Interviewer: The target is DNA polymerase III subunit chi.

Target sequence: MTDISFYQVMNATPASVDATLPALLNKALKSGKNVVVKCPSVERMERLDEALWTFKEDSFLPHGTQADKLAEKQPIYLTTEDENPNGAEILVVISGATSADFSSYERVMDMFEASDIQKQNARKRWKDLKSKGYPLAYFAHKDGKWSKEA

Starting binder: SREEAREALGVARKALAEKMPRYADELDEDDLLAEAQDEPGYPGANALLVLHEQLVSRFDLTDDEKRELRQIMRDAYKEVFRESR

Predicted structure:
Amino acid sequence: MTDISFYQVMNATPASVDATLPALLNKALKSGKNVVVKCPSVERMERLDEALWTFKEDSFLPHGTQADKLAEKQPIYLTTEDENPNGAEILVVISGATSADFSSYERVMDMFEASDIQKQNARKRWKDLKSKGYPLAYFAHKDGKWSKEA
Amino acid sequence: SREEAREALGVARKALAEKMPRYADELDEDDLLAEAQDEPGYPGANALLVLHEQLVSRFDLTDDEKRELRQIMRDAYKEVFRESR
């Protein structure tokens, strides 16, 4: 059954997701696993797209969107739709995005901001998925470390 | 394929020769291709990853050079995968 993990980033703004996600994506890339990142809107996706290119002075994190050719060959694919064109084993949903079908992925990572509304909505998603029998874990980013909360 | 990897490297190396000529000929294309061939994933993306890693690990790049390389690699990747004509 698909593993689902929730990741509460340190701060309440979308920038906290953008600062945290690249390390997780780089780890997936180094392991040879493809990733789909589902965003809640085109504007949020475009913001993440830029952040992934510029998060370090020497960063290079190859990824694409629907604007790029050869979606099936992208190691990391950003989208707002329920699609998996690159055969990803890993789905990342960010900033409150949802997906109609988690079961086709080996692993799902739900990463969200530490604002009151984002935490409340994440709690609702967690409760719904738990009622469906998914194995769940919950991590919060505190003082530079991930701490398991549930 | 090896041909896809060579094409991707060609795009990036051309930009290096124009913008960062000091580093353009410092890495052997056949060595880069061989290293990229051993990695899982798409050969073109792997070749660019290997090139980038070799440049940042083997040379003591200044902050300005790091930012310039970042833009070169981004542009090269987008050219290889961009729908444009």
């Amino acid at each position: 059954m698909t593993d689902i993990s929730f990741y509460q980033v340190m701060n309440a703004t979308p920038a906290s997701v953008d600062a945290t996600l690249p390390a997780l994506l780089n780890k997936a890339l180094k392991s040879g696993k493809n990733v789909v990142v589902k965003c809640p809107s085109v504007e949020r996706m475009e913001r993440l797209d830029e952040a992934l290119w510029t998060f370090k002075e020497d960063s290079f994190l190859p990824h694409g969107t629907q604007a790029d050719k050869l979606a099936e060959k992208q190691p990391i694919y950003l989208t707002t739709e329920d699609e998996n064109p690159n055969g990803a084993e890993i789905l990342v949903v960010i900033s409150g995005a949802t997906s109609a079908d988690f079961s086709s992925y080996e692993r799902v990572m739900d990463m969200f901001e530490a604002s009151d509304i984002q935490k409340q909505n994440a709690r609702k998603r967690w409760k719904d998925l738990k009622s469906k029998g998914y194995p769940l874990a919950y991590f919060a980013h505190k003082d530079g470390k991930w701490s398991k909360e549930a | 394929s090896r041909e896809e990897a060579r094409e991707a490297l060609g795009v990036a190396r051309k930009a290096l020769a124009e913008k960062m000529p000091r580093y353009a000929d410092e890495l052997d294309e056949d060595d880069l291709l061989a290293e990229a061939q051993d990695e899982p994933g798409y050969p073109g993306a792997n070749a660019l990853l290997v090139l980038h890693e070799q440049l940042v690990s083997r040379f003591d790049l200044t902050d300005d050079e790091k930012r310039e390389l970042r833009q070169i690699m981004r542009d090269a990747y987008k050219e290889v995968f961009r729908e444009s004509r």

Designer: Every structure and change in binding described here is a prediction rather than a measurement.

Interviewer: The first step combines V11K, H52Y, Y77F and K78R. What happens?

Designer: The modelled interface deteriorates sharply. In the parent sequence, binder His52 lies against target Phe60, binder Tyr77 hydrogen-bonds to target Gln74, and binder Lys78 pairs with target Asp68, while binder Val11 has no stable contact. Phenylalanine lacks tyrosine's hydrogen-bonding hydroxyl, which may matter, but the variant cannot be placed reliably.

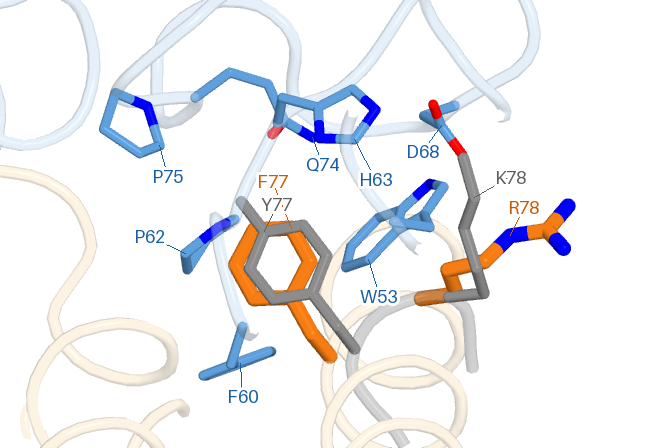
Y77F and K78R are overlaid on the parent pose near target Trp53, Asp68 and Gln74, with old side chains gray, new ones orange and target residues blue. These views use one predicted model apiece and draw its polar contacts as dashes; only those that persist from model to model count as bonds in the text.

Interviewer: What about Y42R with L48E?

Designer: Binding is predicted to be far weaker. The binder's loop residue Tyr42 rests on target Lys73, and its Leu48, in helix 3, on target Phe60. No dependable pose emerges afterward, though burying a carboxylate against an aromatic ring is plausibly costly.

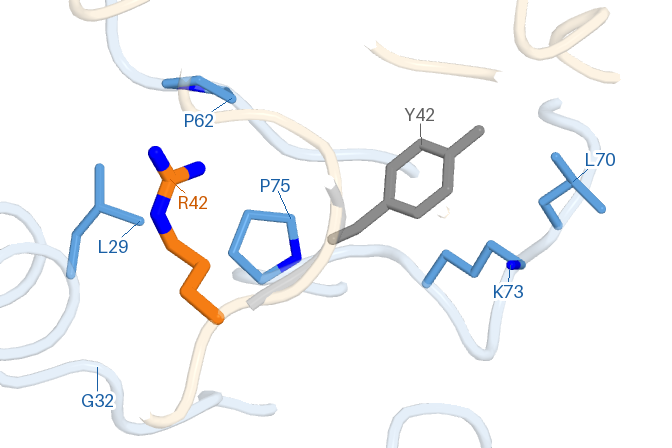
Y42R is overlaid on the parent pose near target Leu70, Lys73 and Pro75.

Interviewer: And D63P, R70Q, F81L and S84L, all in helix 4?

Designer: They are predicted to be neutral and are not kept. Binder Pro63 removes a negative charge near target Glu57. Binder Gln70 trades arginine's backbone bond to target Thr54 for bonds to Trp53 and Ser59. Both leucines meet target Leu70, but binder Phe81's other contacts go, so gains and losses may cancel.

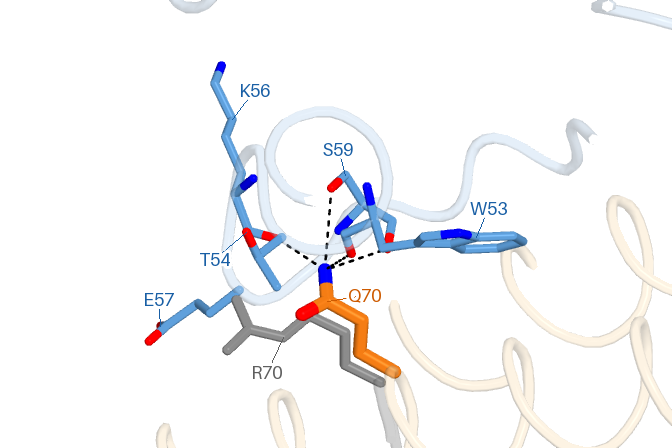
R70Q appears with target Trp53, Thr54, Lys56, Glu57 and Ser59.

Interviewer: How do Y77V and K78L fare?

Designer: They are predicted to be strongly deleterious. Binder Tyr77 spans target Trp53, Phe60, Pro62, His63 and Gln74, a surface valine is probably too small to cover, and leucine cannot form a salt bridge with target Asp68. This is inference, as the variant's position is uncertain.

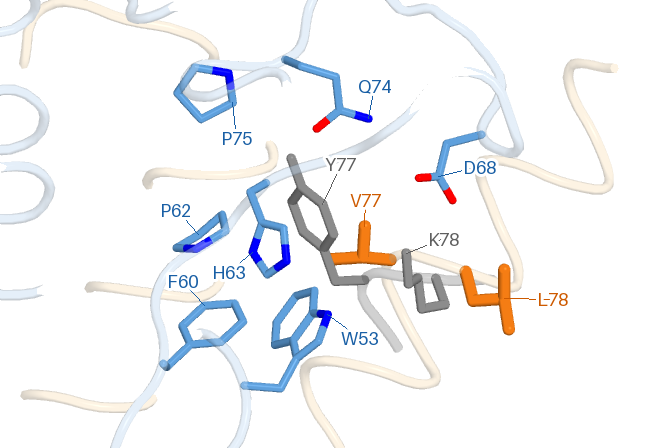
Y77V and K78L are overlaid on the parent pose beside target Trp53, Phe60 and Asp68.

Interviewer: What follows from K66R and M73H?

Designer: The variant is predicted to bind much more weakly. Binder Arg66 loses lysine's contacts with target Glu57 and Asp58 despite having the same charge. Binder His73 still meets target Phe60, but a polar ring may suit it less than flexible, nonpolar methionine.

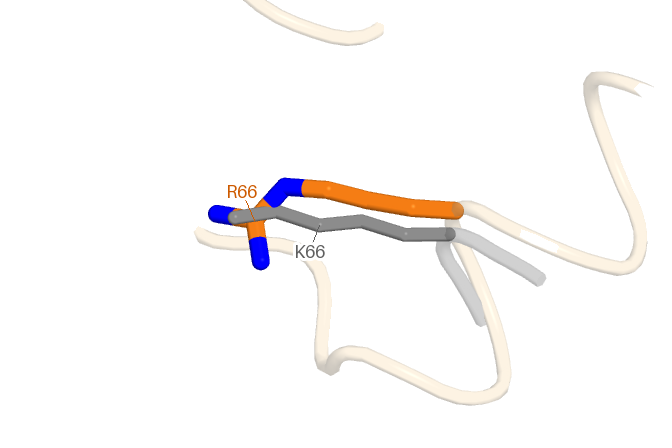
K66R is shown with the old binder overlaid on the new pose.

Interviewer: Next come L48I, D63Y, K78L and E83V.

Designer: The modelled interface deteriorates greatly, leaving no trustworthy pose. The substitutions alter binder Leu48 against target Phe60, binder Asp63 beside target Glu57, and binder Glu83, which has no regular partner. They also remove the lysine paired with target Asp68. None can be blamed individually.

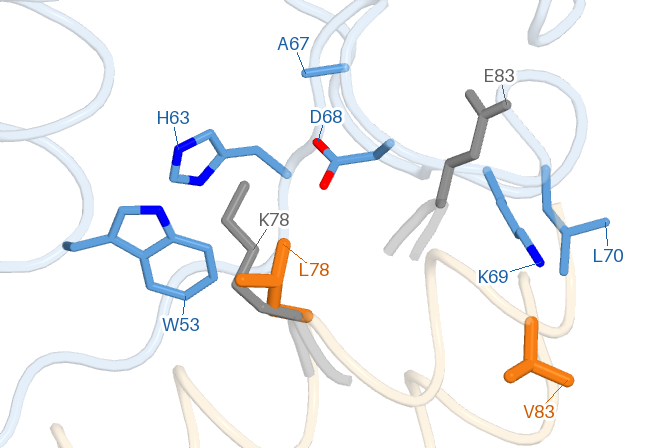
K78L and E83V are overlaid on the parent pose near target Trp53, Asp68 and Lys69.

Interviewer: And K66S with E83K?

Designer: Predicted binding is essentially unchanged, so the parent sequence stays. Binder Ser66 still touches target Glu57 and Asp58, suggesting that positive charge is dispensable there. Binder Lys83 gains a backbone hydrogen bond with target Lys69, while the salt bridge to target Asp68 disappears.

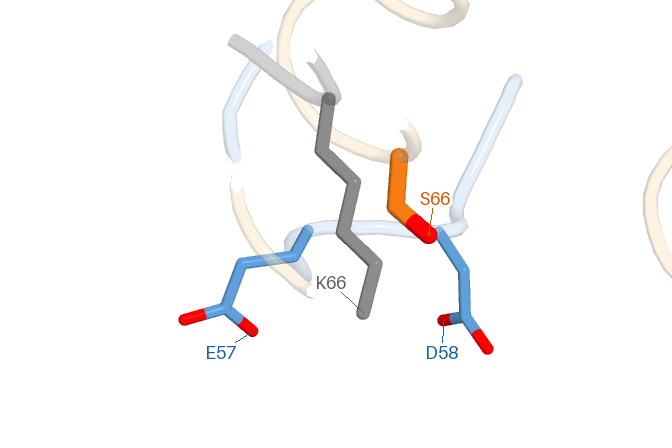
K66S appears beside target Glu57 and Asp58.

Interviewer: What do Y42D, R67K, M73G and F81Q do?

Designer: They are predicted to weaken binding greatly. Binder Asp42 and Gly73 hardly reach target Lys73 and Phe60, respectively, and binder Lys67 lacks arginine's salt bridge to target Glu57. Binder Gln81 hydrogen-bonds to target Gln74 but gives up phenylalanine's packing. Lost nonpolar surface is a likely cause.

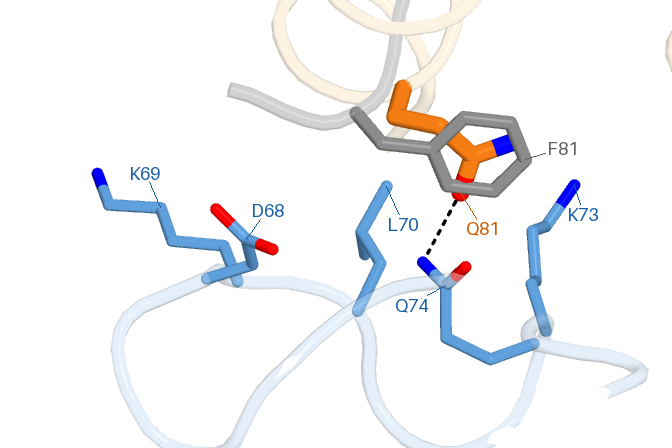
F81Q is shown with target Lys69, Leu70, Lys73 and Gln74.

Interviewer: How about Y42F with L49I?

Designer: The modelled interface improves, and this becomes the parent sequence. Where tyrosine touches only target Lys73, binder Phe42 also reaches target Asn34, Glu72, Gln74 and Pro75. Binder Ile49 keeps leucine's contacts with target Phe60 and Pro62. The ring may settle better without its hydroxyl, although either substitution could contribute.

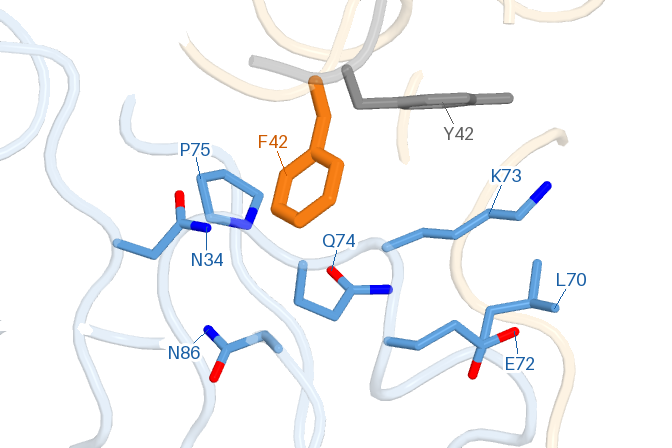
Y42F appears among target Asn34, Glu72, Lys73, Gln74 and Pro75.

Interviewer: What comes of E53K, K66R, R74L and F81P?

Designer: Much weaker binding is predicted, with no reliable placement. In the parent sequence, binder Glu53 pairs with target Lys30 and binder Arg74 with target Glu50, and neither replacement can do that. Proline may also distort helix 4, and the binder's Arg66 again accompanies a loss.

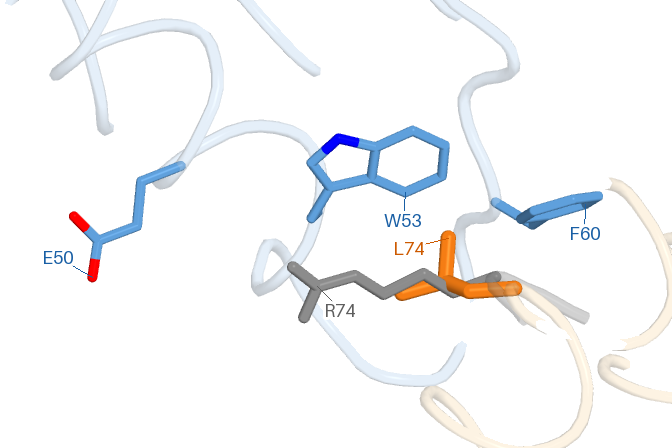
R74L is shown with target Glu50, Trp53 and Phe60.

Interviewer: And K66V with S84H?

Designer: This pair is predicted to be deleterious. Binder Val66 still touches target Glu57 and Asp58, and binder His84, like serine, only grazes target Ala67 through Lys69. Some packing against target Glu57 and Thr54 is lost elsewhere, but the contacts offer no clear explanation.

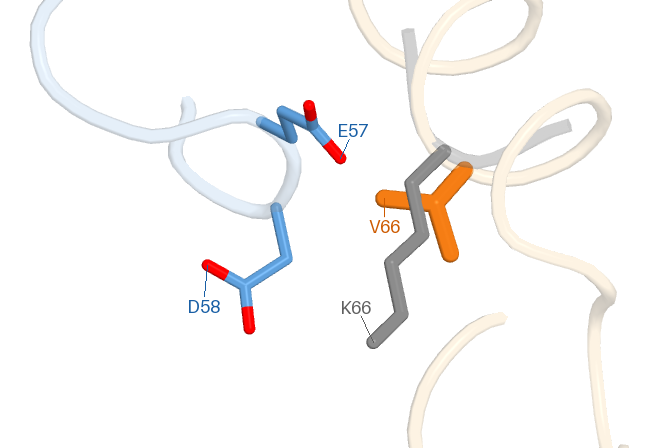
K66V appears beside target Glu57 and Asp58.

Interviewer: What about F42N, A45Y, K66M and F81H?

Designer: The modelled interface deteriorates severely. The binder's Tyr45, Met66 and His81 keep their predecessors' partners, but its Asn42 loses the whole patch around target Lys73 and Pro75. That suggests the loop needs a ring, though this step does not isolate it.

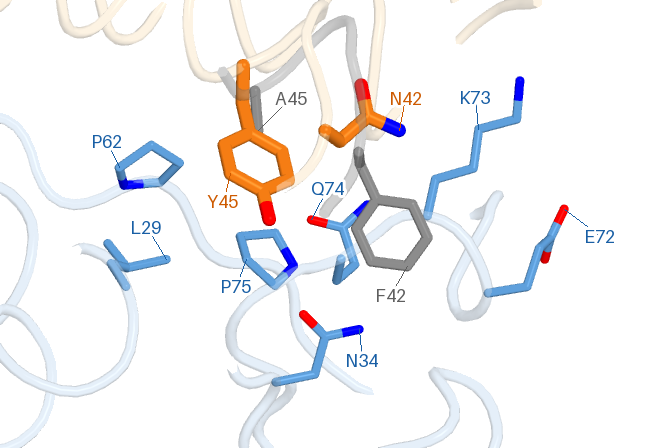
F42N and A45Y are shown near target Asn34, Pro62, Lys73 and Pro75.

Interviewer: How do P40K and Y77F turn out?

Designer: They are predicted to weaken binding greatly. Binder Lys40 exchanges proline's packing on target Gly32 for a salt bridge with target Glu89. Binder Phe77 keeps tyrosine's packing but loses the hydrogen bond to target Gln74. Either that bond or proline's hold on the loop's shape could matter.

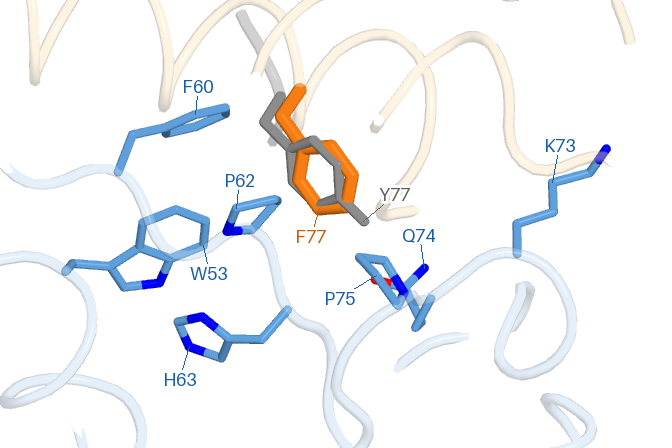
Y77F appears among target Trp53, Phe60, Pro62, His63 and Gln74.

Interviewer: Next are H52I and R82T.

Designer: The variant is predicted to bind more weakly, and its pose shifts. Binder Ile52 touches target Asp58 instead of Ser59 and Phe60. Binder Thr82 gains a backbone bond with target Lys69 but loses arginine's salt bridges to target Asp49 and Asp68, perhaps an unfavorable trade beside acidic residues.

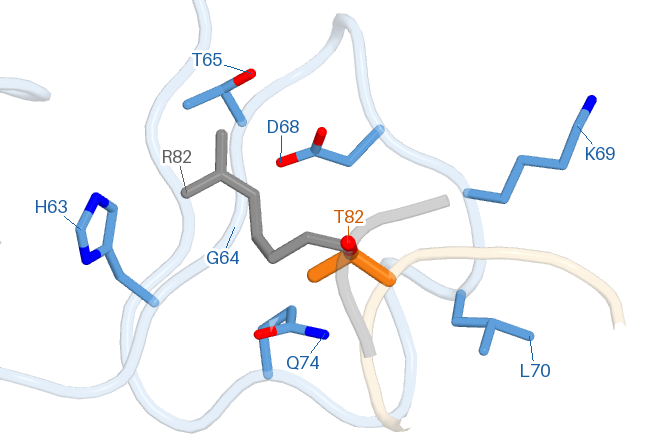
R82T is shown with target Gly64, Asp68 and Lys69.

Interviewer: And A5K, F81L, S84L and R85Q?

Designer: This variant is predicted to bind more tightly and becomes the parent sequence. The binder's Leu81, Leu84 and Gln85 gather on target Leu70, replacing hydrogen bonds made by its Phe81 and Arg85, while its Lys5 has no lasting contact. The pose shifts, bringing binder Pro40 against target Leu29, Lys33 and Pro75. Nonpolar packing plausibly helps, but both leucines also appear in an earlier neutral step, so context seems to matter.

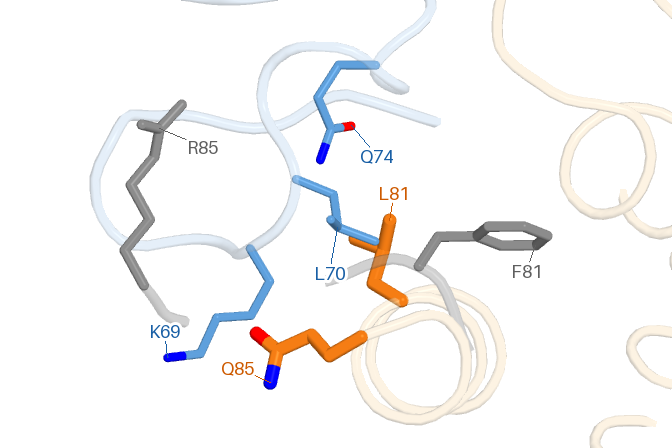
R85Q and F81L appear near target Lys69, Leu70 and Gln74, with the old binder overlaid on the new pose.

Interviewer: What do D63E, K66R, M73I and K78R do?

Designer: They are predicted to be strongly deleterious, despite preserving every charge. Binder Glu63 leaves target Glu57, binder Arg66 leaves target Asp58, and binder Arg78 loses the bridge to target Asp68 and only brushes Trp53. Binder Ile73 still meets target Phe60. Side-chain length and shape appear to matter along this helix.

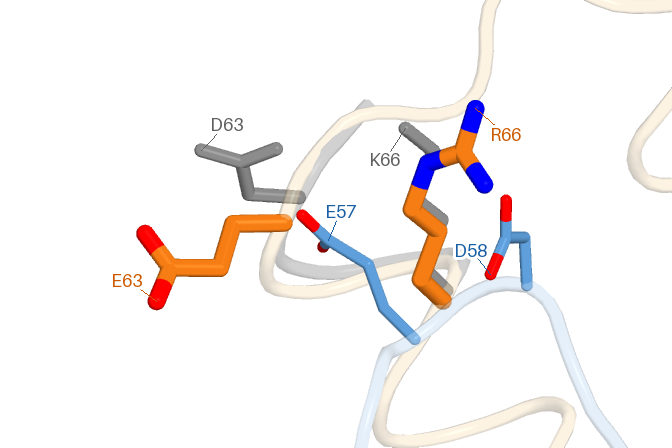
K66R and D63E are shown beside target Glu57 and Asp58.

Interviewer: How about V56A with K78E?

Designer: The modelled interface deteriorates. Binder Ala56 scarcely reaches valine's partner, target Asp58. Binder Glu78 loses both target Trp53 and Asp68, and the reversed charge probably repels that aspartate.

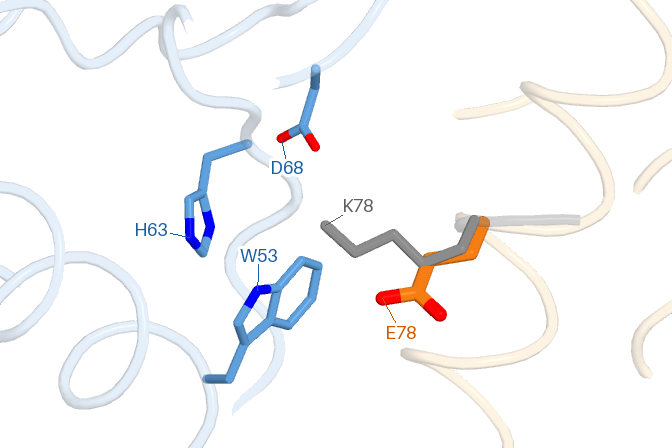
K78E appears with target Trp53, His63 and Asp68.

Interviewer: And D63K with M73L?

Designer: They are predicted to weaken binding. Binder Lys63 removes a like-charge pairing with target Glu57 but forms no salt bridge, and binder Arg67 loses its own bridge to that glutamate. Binder Leu73 still touches target Phe60, though it may fit less well than methionine.

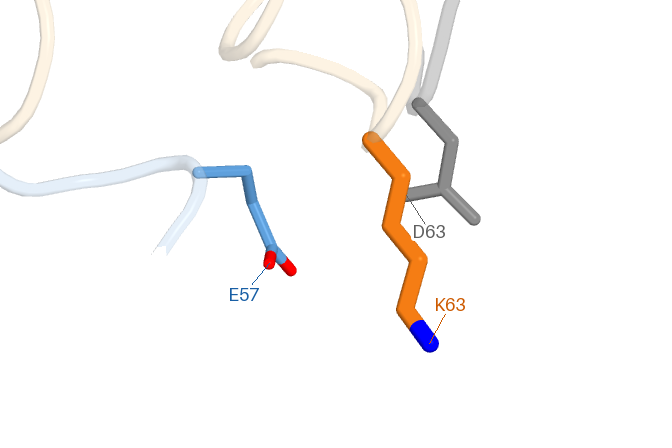
D63K is shown beside target Glu57.

Interviewer: Which design is best overall?

Designer: The one carrying A5K, Y42F, L49I, F81L, S84L and R85Q. It is predicted to bind far more tightly than the starting binder, and its interface is modelled with confidence.

Final binder: SREEKREALGVARKALAEKMPRYADELDEDDLLAEAQDEPGFPGANALIVLHEQLVSRFDLTDDEKRELRQIMRDAYKEVLRELQ

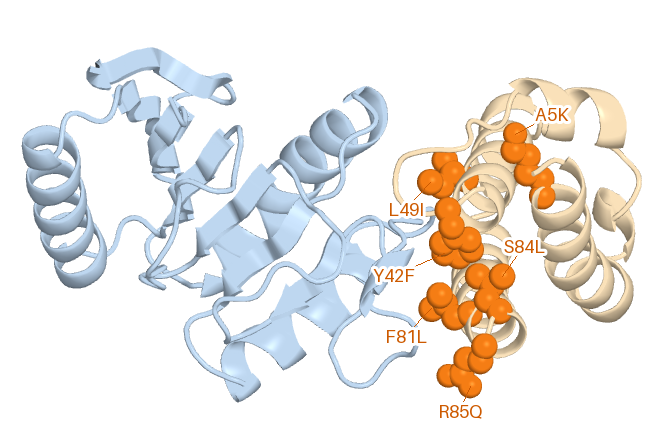
The final complex shows the target in pale blue and the binder in pale orange, with side chains that differ from the start as orange spheres.

Interviewer: What does this target want from a binder?

Designer: The predictions favor close packing over target Trp53, Phe60 and Pro62, supplied by the binder's nonpolar Leu48, Ile49 and Met73 and the rings of its His52 and Tyr77, with the tyrosine also bonding to target Gln74. They favor binder Pro40 and an aromatic residue at 42 in the loop, and, in the final context, leucines at 81 and 84 against target Leu70.

Around that core, the favored design pairs binder Glu53, Arg67, Arg74 and Lys78 with target Lys30, Glu57, Glu50 and Asp68, respectively, while binder Arg70 bonds to the target's backbone.

Variants are predicted to bind more weakly when they put a charged or small polar residue at binder position 42, put arginine at 66, or replace the binder's Leu48, His52, Met73, Tyr77 or Lys78, even with something similar. Every step changes several residues, so these preferences remain inferences from combinations.